Scientist: The target is a DUF7660 domain-containing protein from Gammaproteobacteria: MERDVIRREVKSKDDFICFLTALMSDLQAHPDSWKNTDLTSFLRAMSSWVEDMGSFYLDESGNQKDITWQVFADMLSIARVYE

The starting binder is an antibody Fv: VH: EVQLVQSGAEVKKPGASVKVSCKASGYTFTSYYIYWVRQAPGQGLEWIGEIDPLNGKTNFNEKFKSRATLTVDTSTSTAYLELSSLRSEDTAVYYCARGGSYQYWGQGTLVTVSS VL: DIQMTQSPSSLSASVGDRVTITCKASQNVYDDLAWFQQKPGKAPKGLIYSASFLNSGVPSRFSGSGSGTDFTLTISSLQPEDFATYYCQQAYSDEKTFGQGTKVEIK

Predicted starting complex, target first:
Amino acid sequence: MERDVIRREVKSKDDFICFLTALMSDLQAHPDSWKNTDLTSFLRAMSSWVEDMGSFYLDESGNQKDITWQVFADMLSIARVYE
Amino acid sequence: EVQLVQSGAEVKKPGASVKVSCKASGYTFTSYYIYWVRQAPGQGLEWIGEIDPLNGKTNFNEKFKSRATLTVDTSTSTAYLELSSLRSEDTAVYYCARGGSYQYWGQGTLVTVSS
Amino acid sequence: DIQMTQSPSSLSASVGDRVTITCKASQNVYDDLAWFQQKPGKAPKGLIYSASFLNSGVPSRFSGSGSGTDFTLTISSLQPEDFATYYCQQAYSDEKTFGQGTKVEIK
């Protein structure tokens, strides 16, 4: 199964829609590869990942960068498995 | 500042049990799994098991499943590993680690099993 | 269980060298692969998770790549503090497993 779509660059609204479609298809095709399959655990994983993002997503002044399409896609992709 | 602080070194005889504690601070305890890993002298890392503090769910390395018990006390933000029927090959440093990115680890607890 | 095989088991390198360590899984682990660094007498430290995501505070000279069964950790310009043992770990299955480790030594 090709899974590169959920790890590809997501730079636009259209890219993000494609990403979400691929993510939905991935859950259907490979549910055993997801650790967080209920809404509560998935939302917990998103929250935990955002807490751990740290300086990786800081600008030059030390402020949190705005959420890009790529960051949002990364958050959703990681939430499948973040424990 | 996230911290995981483990209990002190233990010396045990074969057949005994040991219980290692891991007290977490600096984050919401139920937001992340707690992992347990050991390292025998001069050897690599060996994964023992994990526990989700939110609901108590565990997964184990099959090697340890019959002898290892993982528990949490959410009121004290503390995780516990109990390993029973100890043998000399169980001599190792035992670590707890916080899930997610595996960034935060306890300092390790040396368990020595000797007759 | 899923076996993880690292190559090489050890290597010698000089400060400034580009270092590449590989990790091979016995079956598909998708992108659920982490890399760890451990210095003698210290606890391990997570470097990379999900194959390519750097932990906070990890220098940008570290990068991870790969998916499926073949994974690579790269240090673009080795520094004195990078001499350590490196481990990969698959986290795909309920039973996580580590590779055997790769020791990076001063040449």
């Amino acid at each position: 199964m090709e899974r590169d779509v959920i790890r590809r660059e997501v730079k636009s609204k259209d890219d993000f829609i494609c990403f979400l479609t691929a993510l939905m298809s991935d859950l259907q095709a490979h549910p055993d590869s997801w650790k967080n399959t209920d809404l509560t655990s998935f939302l917990r994983a998103m929250s935990s990942w955002v807490e751990d993002m740290g300086s990786f997503y800081l600008d030059e002044s030390g402020n949190q960068k705005d959420i890009t399409w790529q960051v949002f896609a990364d958050m959703l992709s990681i939430a499948r498995v973040y424990e | 500042e996230v911290q995981l602080v483990q209990s002190g070194a233990e010396v045990k005889k074969p057949g005994a049990s040991v219980k290692v504690s891991c007290k977490a601070s600096g984050y919401t305890f139920t937001s992340y799994y707690i992992y347990w890993v050991r390292q025998a002298p001069g050897q690599g890392l060996e994964w023992i098991g994990e526990i989700d503090p939110l609901n108590g769910k565990t997964n184990f390395n099959e090697k340890f499943k019959s002898r290892a018990t993982l528990t949490v006390d959410t009121s004290t933000s503390t995780a516990y590993l109990e390993l029973s029927s100890l043998r000399s090959e169980d001599t190792a440093v035992y670590y707890c680690a916080r899930g997610g990115s595996y960034q935060y680890w306890g300092q390790g607890t040396l368990v020595t099993v000797s007759s | 269980d899923i076996q993880m095989t690292q190559s090489p088991s050890s290597l010698s390198a000089s400060v400034g060298d580009r270092v590449t360590i590989t990790c091979k899984a016995s079956q598909n682990v998708y992108d659920d692969l982490a890399w760890f660094q451990q210095k003698p007498g210290k606890a391990p430290k997570g470097l990379i998770y999900s194959a390519s995501f750097l932990n906070s505070g990890v220098p940008s000279r570290f990068s991870g790549s790969g998916s499926g069964t073949d994974f690579t950790l790269t240090i673009s310009s080795l520094q004195p503090e990078d001499f350590a043992t490196y481990y990969c770990q698959q986290a795909y299955s309920d039973e996580k497993t580590f590779g055997q480790g790769t020791k990076v030594e001063i040449k």

Where do they meet?

Colleague: Numbering sequentially along each chain, the heavy chain faces target R44, S48, E51 and D52, all helical, plus Y82 and E83 at the C-terminus. The light chain covers target W49, I78 and V81 and reaches R3, S33 and K35. All structures here are computed, and outcomes reflect predictions rather than measured affinities. Each mutant is compared with the baseline, the best design so far.

Scientist: What about light Y30F+S56T? Light Y30 rests against target R3, H30 and S33, while light S56 grazes target D52 and S55.

Colleague: Predicted affinity is about the same. Phenylalanine keeps the packing, so the hydroxyl seems dispensable here. Threonine hydrogen-bonds to the target D52 backbone without evident benefit.

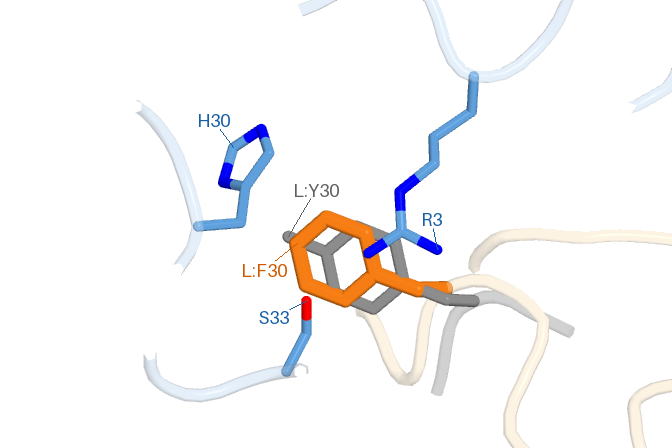
Light Y30F beside target R3, H30 and S33, with the old side chain gray, the new one orange and target residues blue. In every panel, a dashed line is a polar contact in that particular model; the description keeps to bonds found in a majority of the models.

Scientist: And heavy D52M + light Y92S? The aspartate forms a salt bridge with target R44. The tyrosine packs against target S33, and its backbone bonds to target K35.

Colleague: This is expected to reduce affinity sharply, and no reliable binding geometry emerges. Methionine cannot pair with arginine's charge and serine lacks the ring, so either could be responsible.

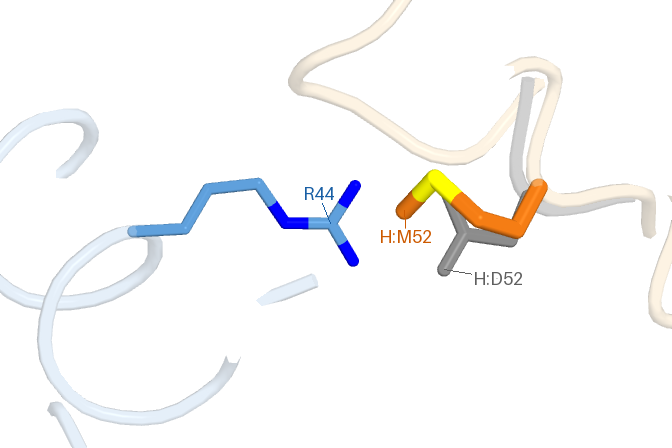
Heavy D52M near target R44, laid onto the earlier design's pose.

Scientist: Suppose that tyrosine changes differently, in light S50G+Y92F? Light S50 only brushes target I78 and V81.

Colleague: The predicted effect is neutral. Both new residues make only faint contact. Light D31 gains a salt bridge to target R3 while light K96 loses one to target E83, so the changes may offset each other.

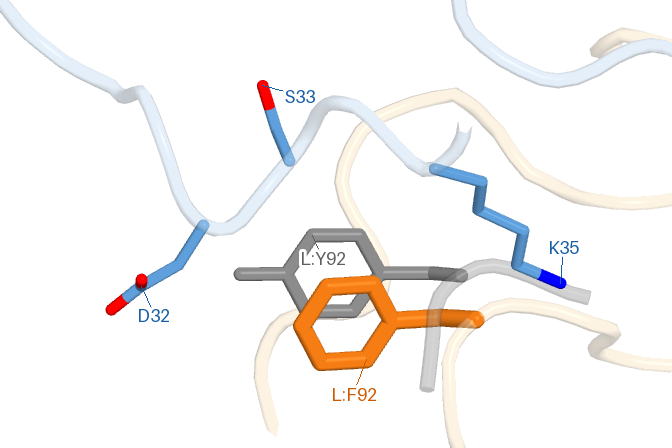
Light Y92F with target D32, S33 and K35.

Scientist: What of light S52R+F53Y? The serine has no consistent partner, and the phenylalanine lies against target D74 and I78.

Colleague: Expected affinity hardly moves. Arginine bonds to the target I6 backbone and tyrosine preserves the packing. Either ring apparently serves.

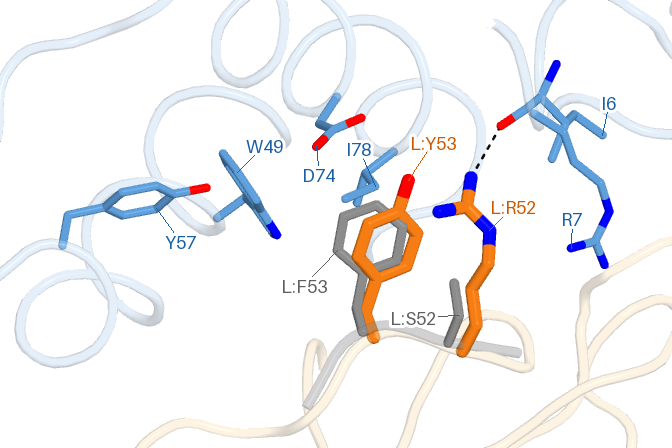
Light S52R+F53Y among target I6, R7, W49, Y57, D74 and I78.

Scientist: Heavy S101 packs against target Y82 and hydrogen-bonds to it through the backbone. What does heavy S101N do?

Colleague: It is predicted to boost binding and becomes the baseline. Asparagine makes the same contacts, so they don't explain the gain, though this single replacement accounts for it.

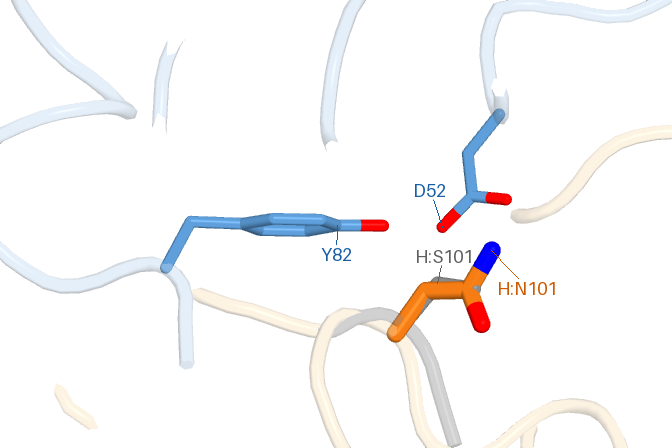
Heavy S101N beside target D52 and Y82.

Scientist: Then heavy N101S + light D32N? That restores the serine at target Y82 and replaces an aspartate paired with target K35.

Colleague: Predicted binding is roughly level, so the baseline stays. Serine keeps the Y82 contacts, light N32 bonds to the target S33 backbone, and light D94 takes over the salt bridge to K35. That rearrangement may compensate for the reversal.

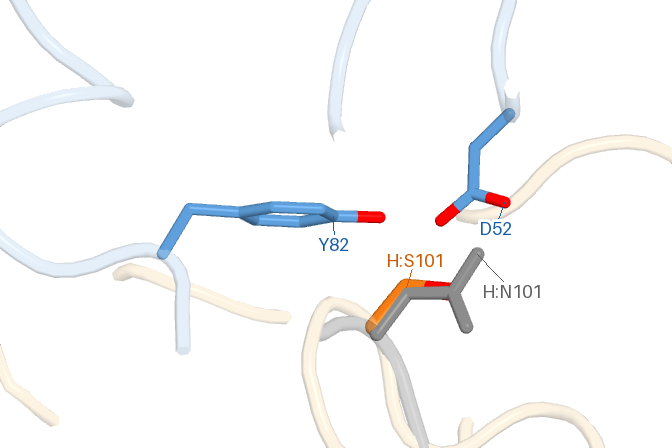
Heavy N101S beside target D52 and Y82.

Scientist: How about heavy S31E + light F53K? The serine's backbone bonds to target S48, and the ring covers target D74 and I78.

Colleague: The predicted effect is strongly negative, leaving the complex uncertain. Glutamate may be repelled by nearby target E51, or lysine may cover I78 poorly. This mutant cannot separate the two.

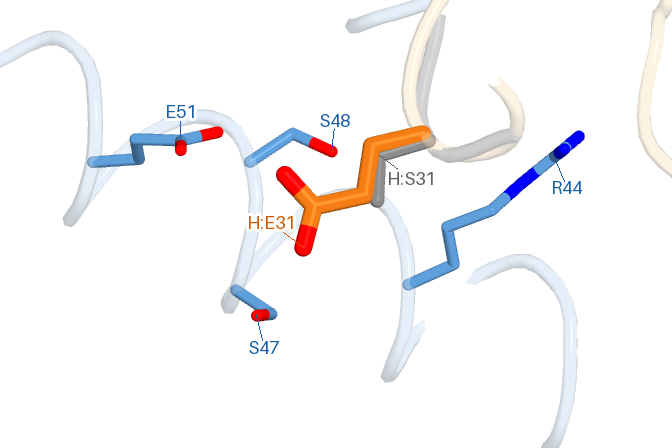
Heavy S31E near target R44, S47, S48 and E51, laid onto the earlier design's pose.

Scientist: Heavy G100 makes only glancing contact with target Y82 and E83. What happens with heavy G100L?

Colleague: Leucine is predicted to diminish binding greatly, with no dependable placement on the target. Glycine probably leaves room for the target's C-terminus or permits a loop shape that other residues resist.

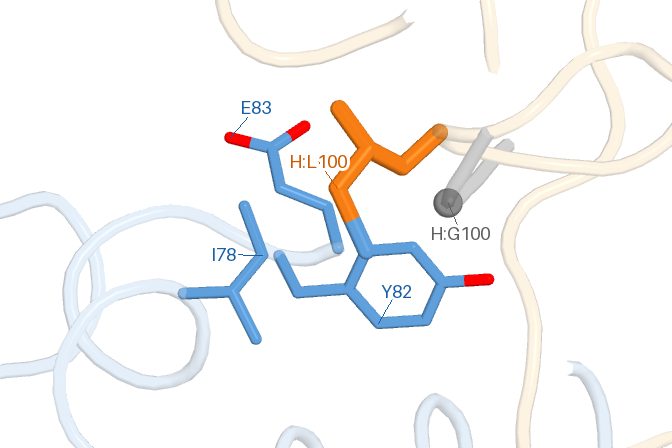
Heavy G100L with target I78, Y82 and E83.

Scientist: And heavy Y33R + light D31E? The tyrosine packs against target E83 with a backbone-to-backbone hydrogen bond, and the aspartate pairs with target R80.

Colleague: The pair is expected to enhance affinity, so both enter the baseline. Arginine keeps those contacts and adds a salt bridge to E83. The longer glutamate reaches target R3 and I6, while heavy T28 gains hydrogen bonds to target E51. Better charge pairing is plausible, but neither replacement can be credited alone.

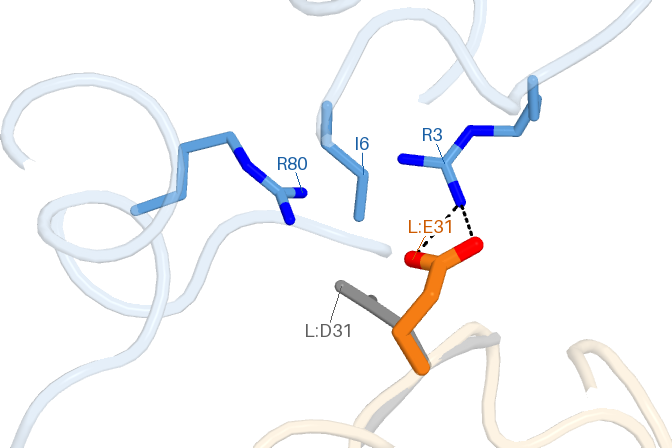
Light D31E with target R3, I6 and R80.

Scientist: What about heavy R98I+G99N? The arginine forms a salt bridge with target D52, and the glycine skims target E83.

Colleague: A large drop in affinity is expected, and the binder has no convincing pose. Isoleucine removes the charge pair, and asparagine may crowd the loop.

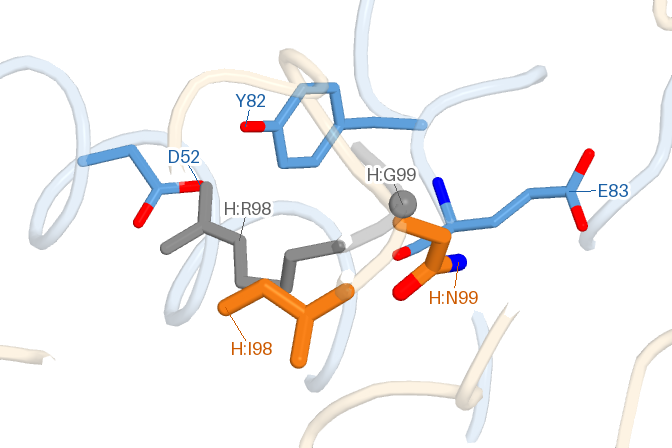
Heavy R98I+G99N near target D52, Y82 and E83.

Scientist: And heavy T30Y+G100K? The threonine's backbone bonds to target R44, and the glycine is the one beside target Y82 and E83.

Colleague: The predicted effect is again very negative, with the docking unresolved. Lysine might seem to suit E83, but the leucine result suggests there is little room. The tyrosine could also contribute.

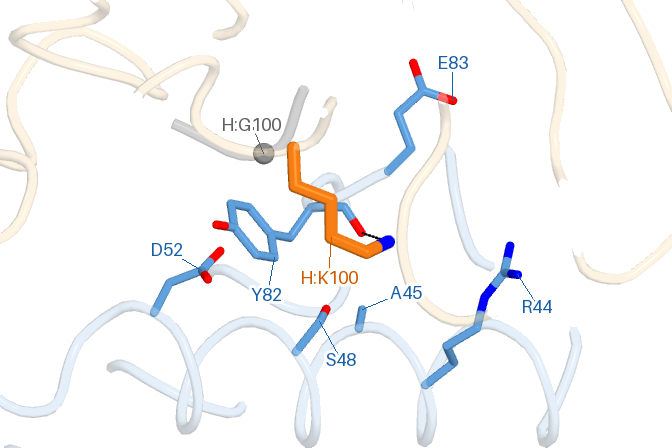
Heavy G100K with target R44, A45, S48, D52, Y82 and E83.

Scientist: What comes of heavy R98W + light D32F? These replace the partners of target D52 and K35, and the aspartate also touches target V81.

Colleague: They are predicted to diminish binding severely. Phenylalanine packs against target S33, W34, K35 and V81, but tryptophan finds no stable contact. Heavy R33 and N101 lose their backbone bonds to target E83 and Y82. The extra packing seems a poor trade for those bonds and the salt bridges.

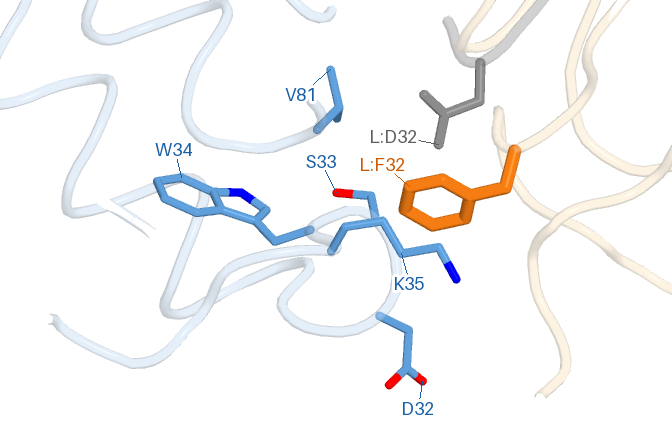
Light D32F against target D32, S33, W34, K35 and V81.

Scientist: Heavy L54 leans on target R44. How does heavy L54N fare?

Colleague: Little change in affinity is predicted. Asparagine scarcely reaches R44, and heavy T30 loses its bond to that residue, so these contacts appear secondary.

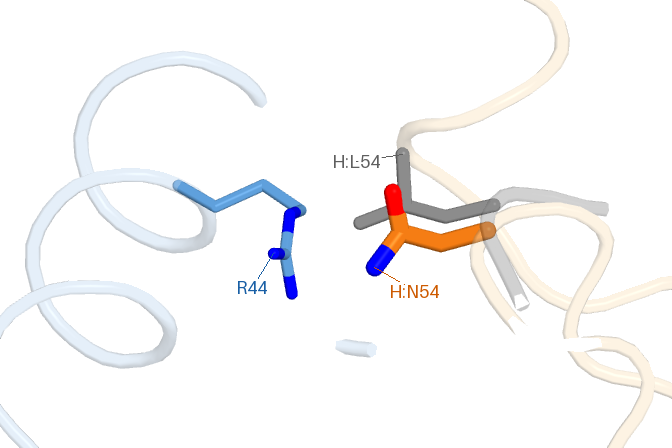
Heavy L54N beside target R44.

Scientist: What about heavy Y32K+R33Y? The tyrosine packs against and hydrogen-bonds to target S48, E51 and D52, and the arginine pairs with target E83.

Colleague: The predicted effect is positive, and this becomes the baseline. Lysine bonds to S48 and forms salt bridges with both E51 and D52, while the restored tyrosine keeps the backbone bond and packing at E83. Light D32 loses its bridge to target K35. A cation between two acids is the likely benefit, though it is not isolated.

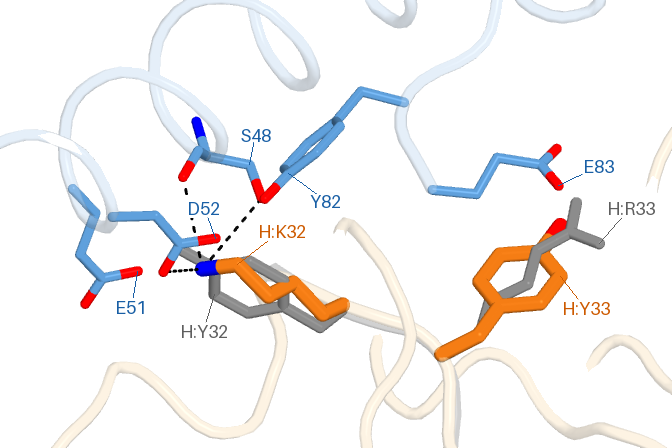
Heavy Y32K+R33Y with target S48, E51, D52, Y82 and E83.

Scientist: Light Y92 now hydrogen-bonds to target D32 as well as K35. What does light Y92H do?

Colleague: Expected affinity is essentially unchanged. Histidine touches both only lightly, and light E31 gains a bridge to target R80. As with phenylalanine, another ring seems tolerated.

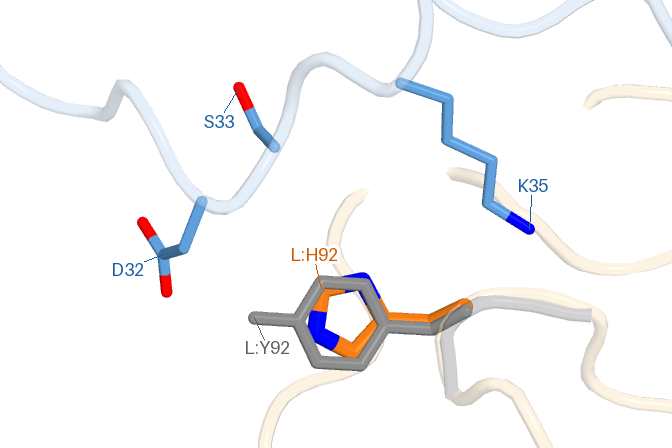
Light Y92H near target D32, S33 and K35.

Scientist: And heavy Y33R + light Y49D? The first tyrosine sits on target E83. The second, in the framework, bonds to target W49 and packs against W49, I78 and Y82.

Colleague: This is expected to reduce affinity substantially. Aspartate retains only the Y82 contact, and arginine bridges to E83 but loses the backbone bond. An earlier baseline carried that arginine, so I suspect the charge placed in a hydrophobic patch, although arginine may also sit badly beside heavy K32.

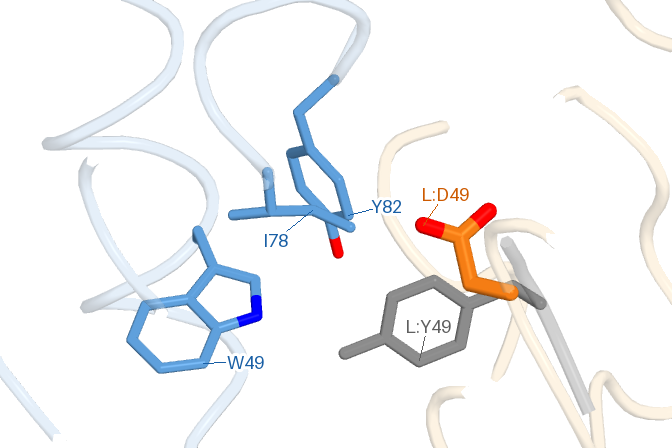
Light Y49D with target W49, I78 and Y82.

Scientist: What of heavy K32Y + light K96R? The heavy lysine engages target S48, E51 and D52, while the light one lies near the like-charged target K35.

Colleague: The combination is predicted to diminish binding markedly. Tyrosine trades the salt bridges for hydrogen bonds and packing, and heavy T28 and S31 lose their bonds to E51. Arginine reaches target E83 but remains near K35. This fits a preference for heavy K32, though the arginine may share the blame.

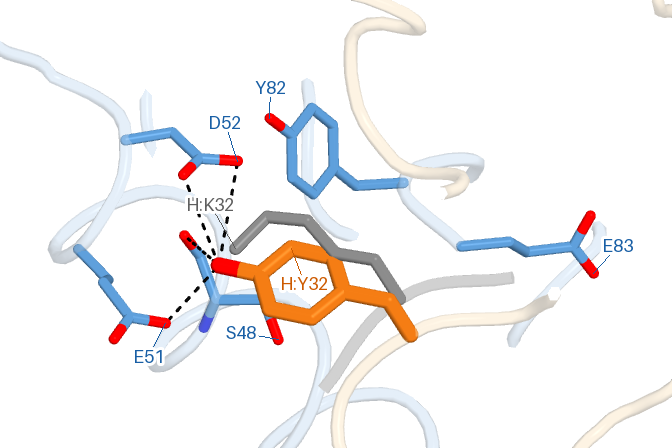
Heavy K32Y with target S48, E51, D52, Y82 and E83.

Scientist: Which design is best overall?

Colleague: The one carrying heavy Y32K+S101N + light D31E, which has a confidently modelled interface and is predicted to bind far better than the start: VH: EVQLVQSGAEVKKPGASVKVSCKASGYTFTSKYIYWVRQAPGQGLEWIGEIDPLNGKTNFNEKFKSRATLTVDTSTSTAYLELSSLRSEDTAVYYCARGGNYQYWGQGTLVTVSS VL: DIQMTQSPSSLSASVGDRVTITCKASQNVYEDLAWFQQKPGKAPKGLIYSASFLNSGVPSRFSGSGSGTDFTLTISSLQPEDFATYYCQQAYSDEKTFGQGTKVEIK

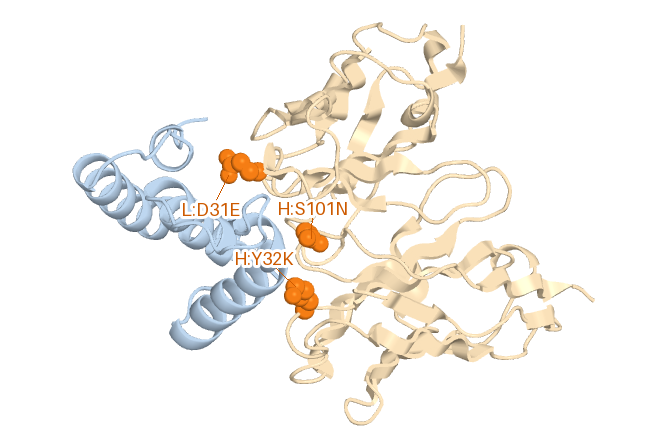
The final complex, with the target pale blue, the binder pale orange and side chains that differ from the start as orange spheres.

Scientist: So what does this target want from a binder?

Colleague: The predictions favor positive charge facing target E51 and D52, from heavy K32 and R98, and acids facing target R44 and R3, from heavy D52 and light E31. They favor heavy N101 against target Y82, a backbone bond from heavy Y33 to target E83, and aromatic cover from light Y49 and F53 over the patch around target W49 and I78. Several of these preferences rest on paired replacements.

Heavy 54 tolerates asparagine, and light 30, 53 and 92 accept other rings. The predictions argue most directly against bulk at heavy G100 and, less certainly, against losing heavy R98 or D52 or putting charge on the hydrophobic patch.